Our target was a bacterial protein containing a CENP-V/GFA domain. The site in question consisted mostly of loops and neighbouring strands, with a small contribution from a helix, and the binder was a nanobody.

The target sequence: MTAIEISCLCGAVKVRINGEPLVQFYCHCDDCQAVHGGAYIGVAIYPSQAVAVTQGELVSWTLKSLPRQRCAICGTPMIARVLGLGGCGVLAHRLPKGMFKPEFHIQCQHALLPIKDDLPHFAAFPARFGGVDDTVEW

The starting nanobody: EVQLVESGGGLVQPGGSLRLSCAASGFTFSKSVMSWVRQAPGKGLEWIGNIAVRGLTLYNPSLQSLVTISRDNSKNTLYLQMNSLRAEDTATYYCARLKEPFGDYDYWGQGTTVTVSS

Every structure and binding effect described here was predicted by computer, and none was measured. Residues are numbered sequentially along each chain, not by an antibody scheme. Each variant was compared with its parent sequence, the best design up to that point.

## Variant 1

We began with two replacements in the binder, R54V in CDR2 and Y105D in CDR3. The starting nanobody had no reliable placement on the target, so neither original residue had assignable contacts. The pair was predicted to be harmful. The variant could not be placed either, leaving the loss unexplained.

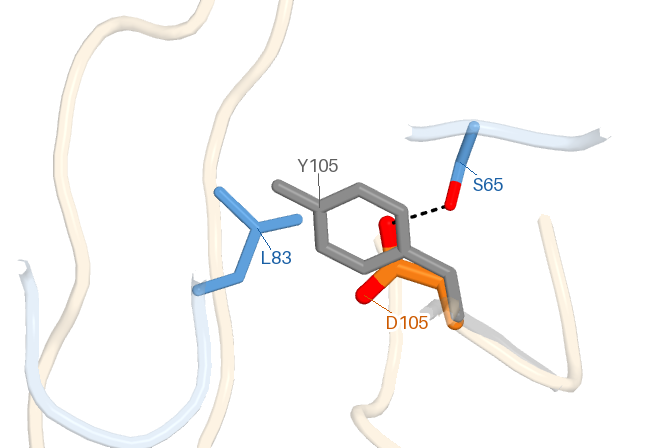
Y105D near target S65 and L83, with the old binder laid onto the new pose, the old side chain gray, the new one orange and target residues blue. These views use one predicted model apiece and draw its polar contacts as dashes; some don't hold up in repeat predictions, and the text doesn't count them.

## Variant 2

Again from the start, F102L, D104S and Y105I removed two rings and a charge from CDR3, whose partners were unknown. The result was a predicted loss, with no dependable structure to say why.

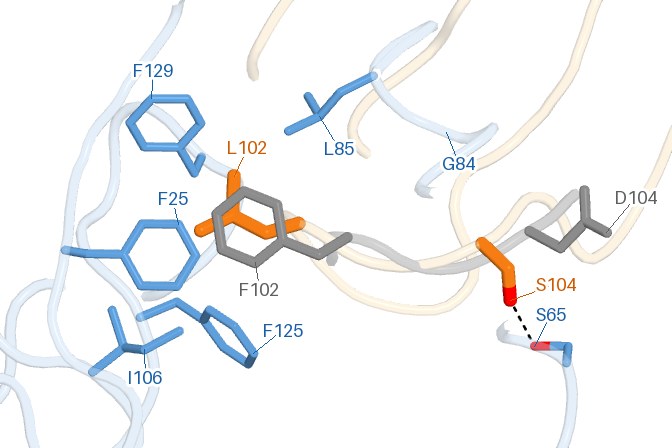
F102L and D104S among target residues including F25, S65, L85 and F129.

## Variant 3

R54W put a bulky aromatic in CDR2, while P101L removed a backbone constraint from CDR3. The old contacts were still undefined. This combination was predicted to be harmful, and its position on the target remained uncertain.

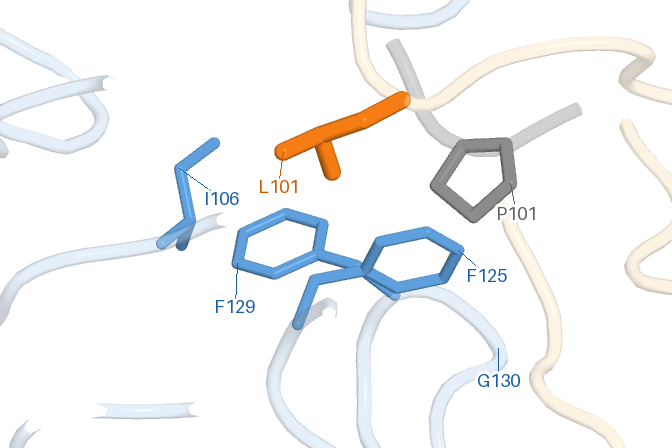
P101L beside target I106, F125, F129 and G130.

## Variant 4

P101F and Y105S added a ring at one CDR3 position and removed one at another, both without known partners. A predicted loss followed, again with no trustworthy contacts to interpret. The start remained the parent sequence.

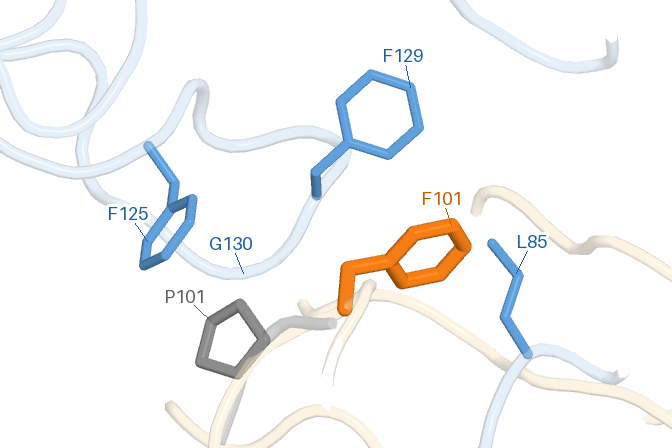
P101F beside target L85, F125, F129 and G130.

## Variant 5

In that same unplaced parent, V33I lengthened a CDR1 side chain and F102M exchanged a CDR3 ring for a flexible chain. Together they brought a predicted gain, and both were carried forward.

Now we had an interface to read. Binder I33 lay against target G130, and binder M102 sat among target F25, L85, F125 and F129. Isoleucine may have reached better toward the exposed glycine backbone, and methionine suited the hydrophobic cluster, but their contributions could not be separated.

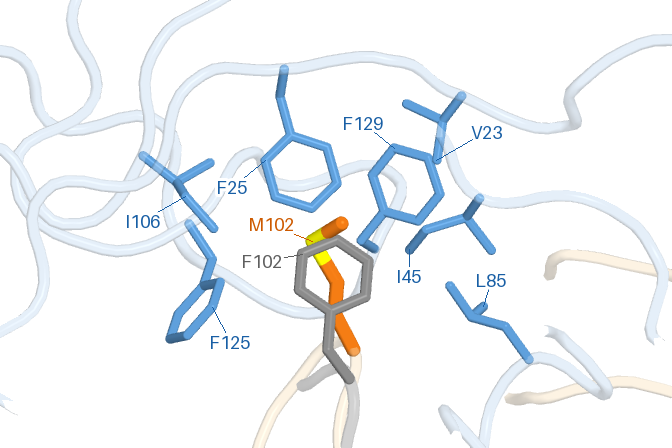
F102M among target residues including F25, L85, F125 and F129.

## Variant 6

Next came P101M and D104E in CDR3. The proline had rested on target F125 and G130, and the aspartate on target L83. The predicted loss was large, and the binder no longer had a clear placement. Proline may have held the loop in shape, although the longer acidic side chain could also have mattered.

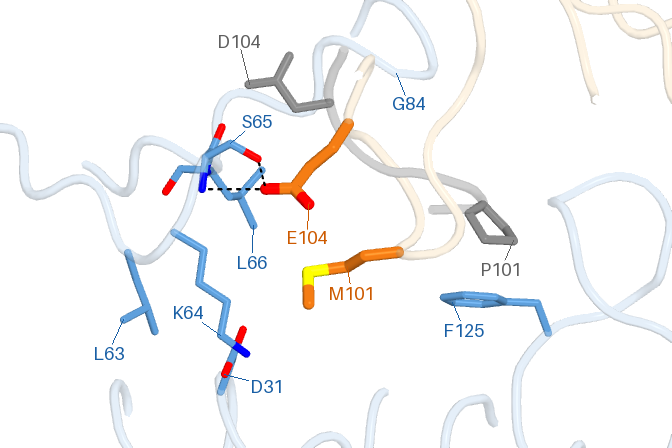
D104E and P101M with target residues including K64, S65, G84 and F125.

## Variant 7

I33L, L56N and L98Y changed all three CDRs, at residues touching target G130, R128 and G84, respectively. They were predicted to be very harmful, and no reliable complex emerged. Two of those contacts were with glycines, where packing against backbone plausibly left little room for different branching or a large ring.

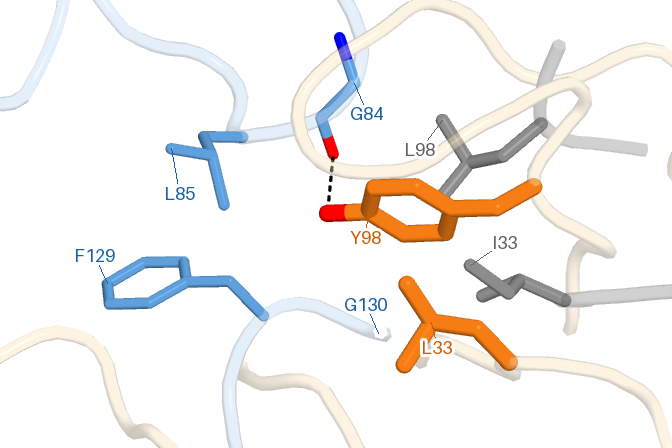
L98Y and I33L near target G84, L85, F129 and G130.

## Variant 8

Here P101M was paired with M102F. The proline had contacted target F125 and G130, while the methionine occupied the adjoining hydrophobic cluster. A large predicted loss resulted, with the new contacts uncertain. Sharing P101M with variant 6 cast suspicion on that replacement without isolating it.

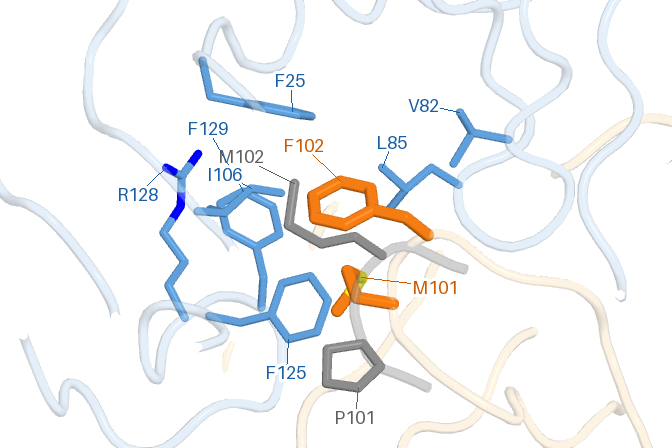
M102F and P101M with target residues including F25, L85, F125 and F129.

## Variant 9

N50S and L58V shortened two CDR2 side chains. The asparagine had hydrogen-bonded to the backbone of target G84, and the leucine had leaned on target F129. This was predicted to be strongly harmful. The variant lacked a convincing pose, perhaps because the shorter side chains could no longer reach those partners.

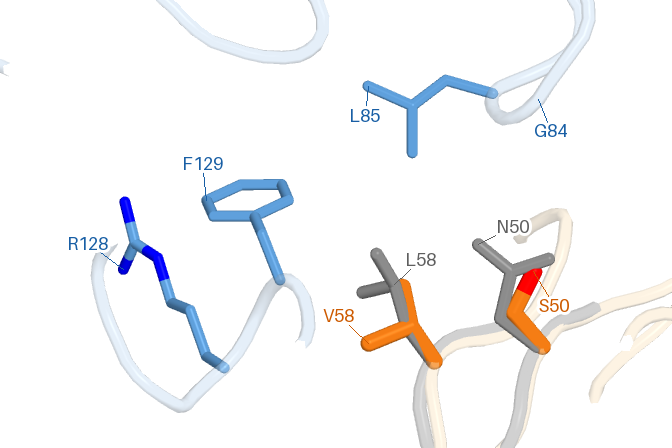
L58V and N50S near target G84, L85, R128 and F129, with the variant laid onto the earlier design's pose.

## Variant 10

I33L and P101T altered two binder residues that met target G130, with the proline also touching target F125. The outcome was a large predicted loss, and the interface became undefined. Changing both neighbours may have spoiled a close fit around the glycine. Variant 5 remained the parent sequence.

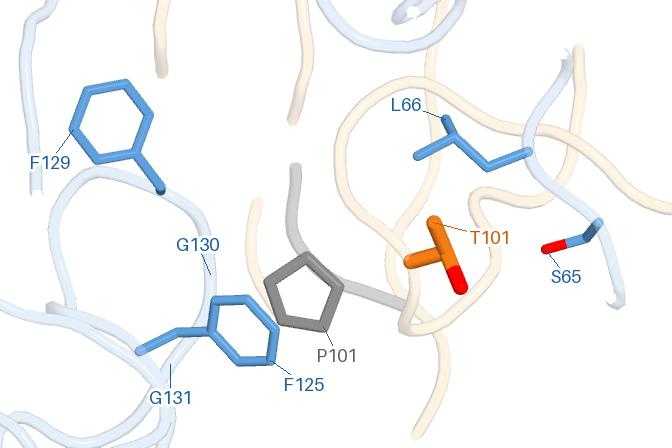
P101T near target residues including F125, F129 and G130, with the variant laid onto the earlier design's pose.

## Variant 11

V53P and L56Y took us back to CDR2. The valine had made no consistent contact, while the leucine had touched target R128. The pair was predicted to be very helpful, and this variant became the parent sequence.

Binder P53 now met target G130, and binder Y56 spanned target A127 and R128. The binder's unchanged R54 also reached target A127. Proline may have steadied the loop while tyrosine offered a broader packing surface, though the gain belonged to the pair.

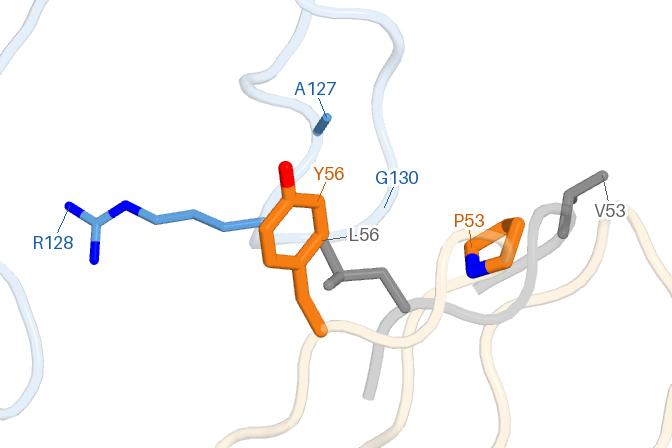
L56Y and V53P beside target A127, R128 and G130.

## Variant 12

CDR3 then received L98V, M102F and D104S. The leucine had touched target G84, the methionine the hydrophobic cluster, and the aspartate target S65 and L83. A predicted gain carried all three into the parent sequence.

Binder V98 kept the glycine contact. Binder F102 met target F25, L85, F125 and F129 and, while giving up a contact with target F104, also reached target V23, I45 and I106. Binder S104 hydrogen-bonded to the backbone of target S65, and binder L58 picked up target L85.

Fuller packing and the new hydrogen bond could both have contributed. Yet phenylalanine had been present in the start and variant 8, and serine in variant 2, so any benefit probably depended on the surrounding sequence.

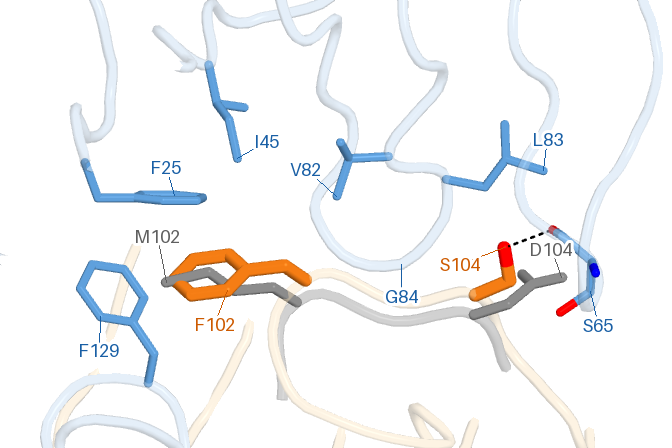
M102F and D104S with target residues including F25, I45, S65 and F129.

## Variant 13

Y56E, F102V and Y105Q removed three aromatic rings. Binder Y56 had covered target A127 and R128, and binder F102 had filled the cluster. Binder Y105 had lain against target L83 and G84, hydrogen-bonding to the former's backbone. These replacements were predicted to be very harmful, leaving no dependable pose. Lost packing surface was a likely cause, though no single ring could be blamed.

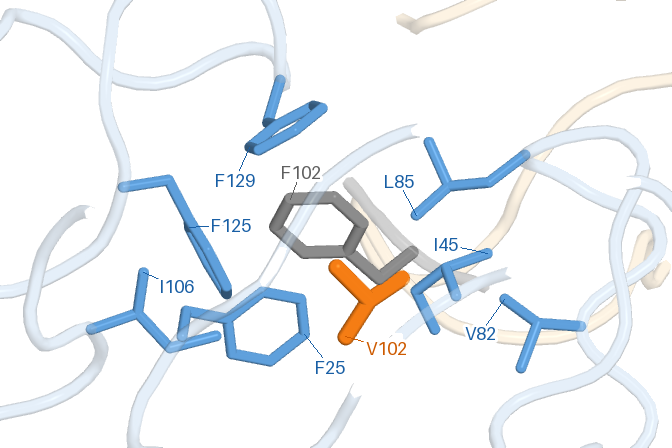
F102V among target residues including F25, I45, L85 and F129.

## Variant 14

R54E and S104E introduced two acidic side chains. The arginine had touched target A127 and V132, hydrogen-bonded to the latter's backbone and formed a salt bridge with target D133. The serine had bonded to the backbone of target S65. The pair gave a predicted loss.

Binder E54 only grazed target A127, and binder E104 touched target S65 without the hydrogen bond. Binder P53 and V98 also lost their glycine contacts. Reversing the charge near an aspartate plausibly contributed, as did the missing backbone bonds.

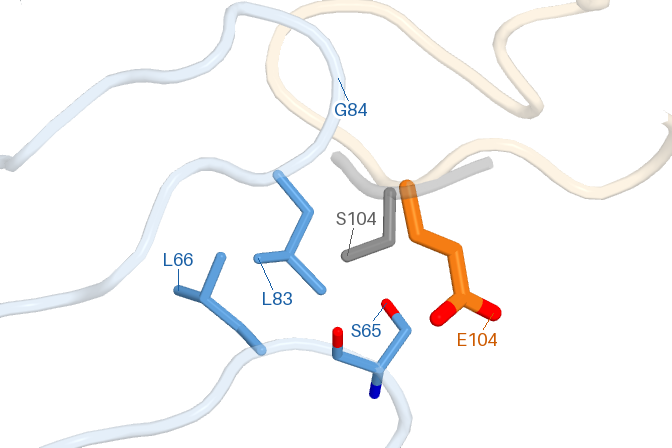
S104E beside target S65, L66, L83 and G84.

## Variant 15

L58K and P101L changed two binder residues bordering target F129. The leucine had also touched target L85, and the proline target F125 and G130. A large predicted loss followed, and the binder could not be reliably positioned. A charge against hydrophobic surface, a less constrained CDR3, or both might have been responsible.

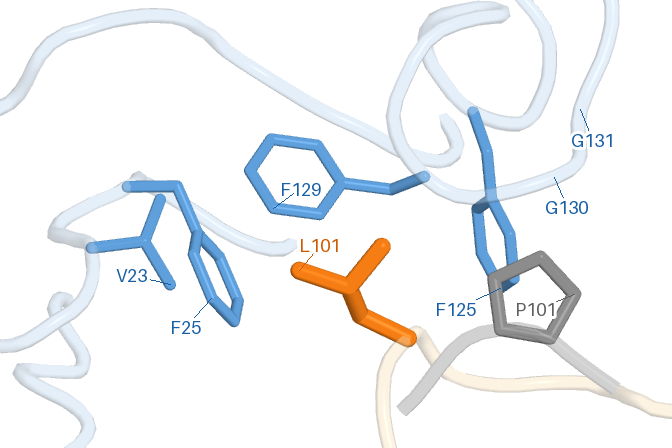
P101L with target residues including F25, F125, F129 and G130.

## Variant 16

R54E returned alongside P101G, replacing the arginine paired with target D133 and the proline resting on target F125, F129 and G130. The combination was predicted to be strongly harmful.

Binder E54 had no lasting contact, and binder G101 merely brushed the two target phenylalanines. Binder I33 and A52 gained contacts with target F129 and R128, respectively, but binder P53, Y56 and L58 each lost one. The interface seemed to have shifted once the salt bridge and the proline's ring were gone.

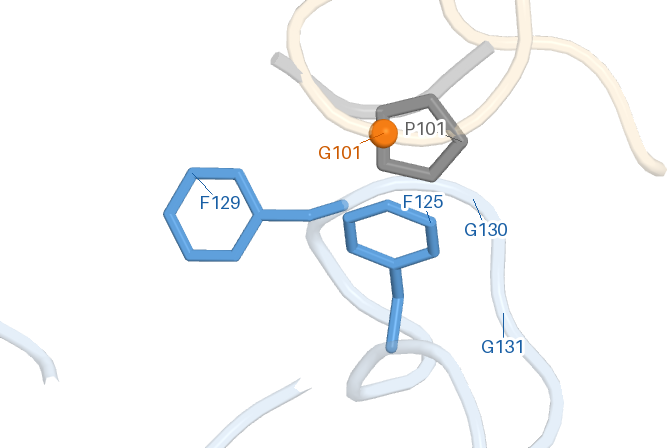
P101G beside target F125, F129, G130 and G131.

## Variant 17

Y56L and S104Q replaced the tyrosine lying across target A127 and R128 and the serine bonded to target S65. The result was a predicted loss.

Binder Q104 actually made more contacts, including hydrogen bonds to the backbones of target S65, R81 and L83. However, binder L56 retained only target R128, and binder R54 let go of target A127 and V132. The cost in CDR2 may have outweighed anything the glutamine added.

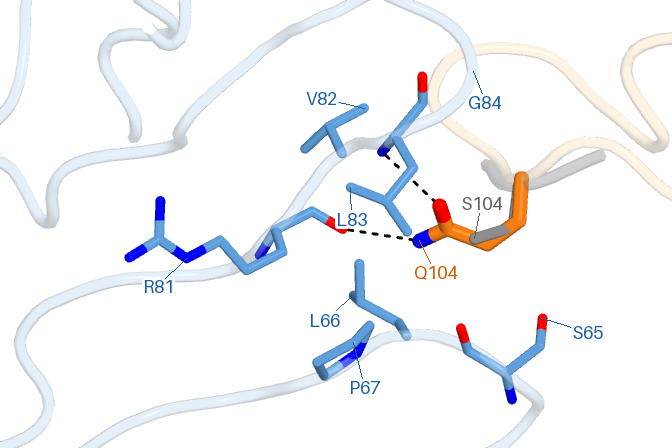
S104Q with target residues including S65, L66, R81 and L83.

## What the predictions favored

Variant 12 was the best design overall, with a large predicted gain over the start and a confidently modelled interface. It carried V33I, V53P, L56Y, L98V and D104S, with position 102 back at its original phenylalanine.

Its sequence: EVQLVESGGGLVQPGGSLRLSCAASGFTFSKSIMSWVRQAPGKGLEWIGNIAPRGYTLYNPSLQSLVTISRDNSKNTLYLQMNSLRAEDTATYYCARVKEPFGSYDYWGQGTTVTVSS

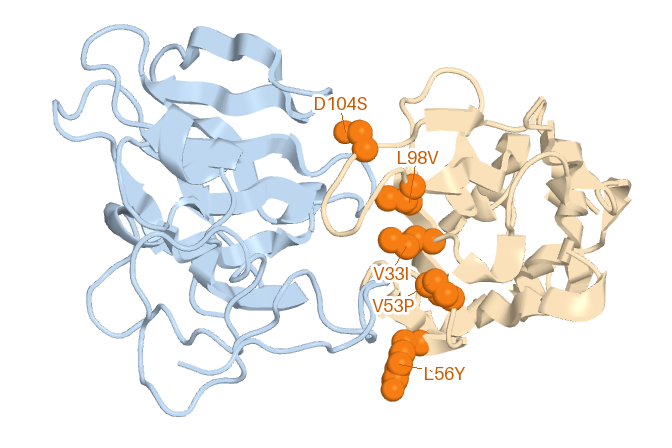
The whole final complex, with the target pale blue, the binder pale orange and side chains that differ from the start as orange spheres.

The predictions favored a hydrophobic centre, with binder F102 in the target's nonpolar cluster, a rigid P101 beside it and L58 at its edge. Binder N50, G103, S104 and Y105 added hydrogen bonds to the target backbone, while compact V98 met target G84. In the binder's framework, W47 and P61 packed around target L22, and N60 bonded to target Q49.

Along the target loop from A127 to D133, they favored binder I33 and P53 for close nonpolar packing, an aromatic Y56 for breadth, and a positive R54 facing the aspartate.

Because replacements always came in groups, these preferences remain inferences. With that caution, the predictions argued against replacing binder P101, stripping the interface of its aromatic rings, shortening binder N50 and L58 together, or placing glutamate at binder positions 54 and 104 or lysine at 58.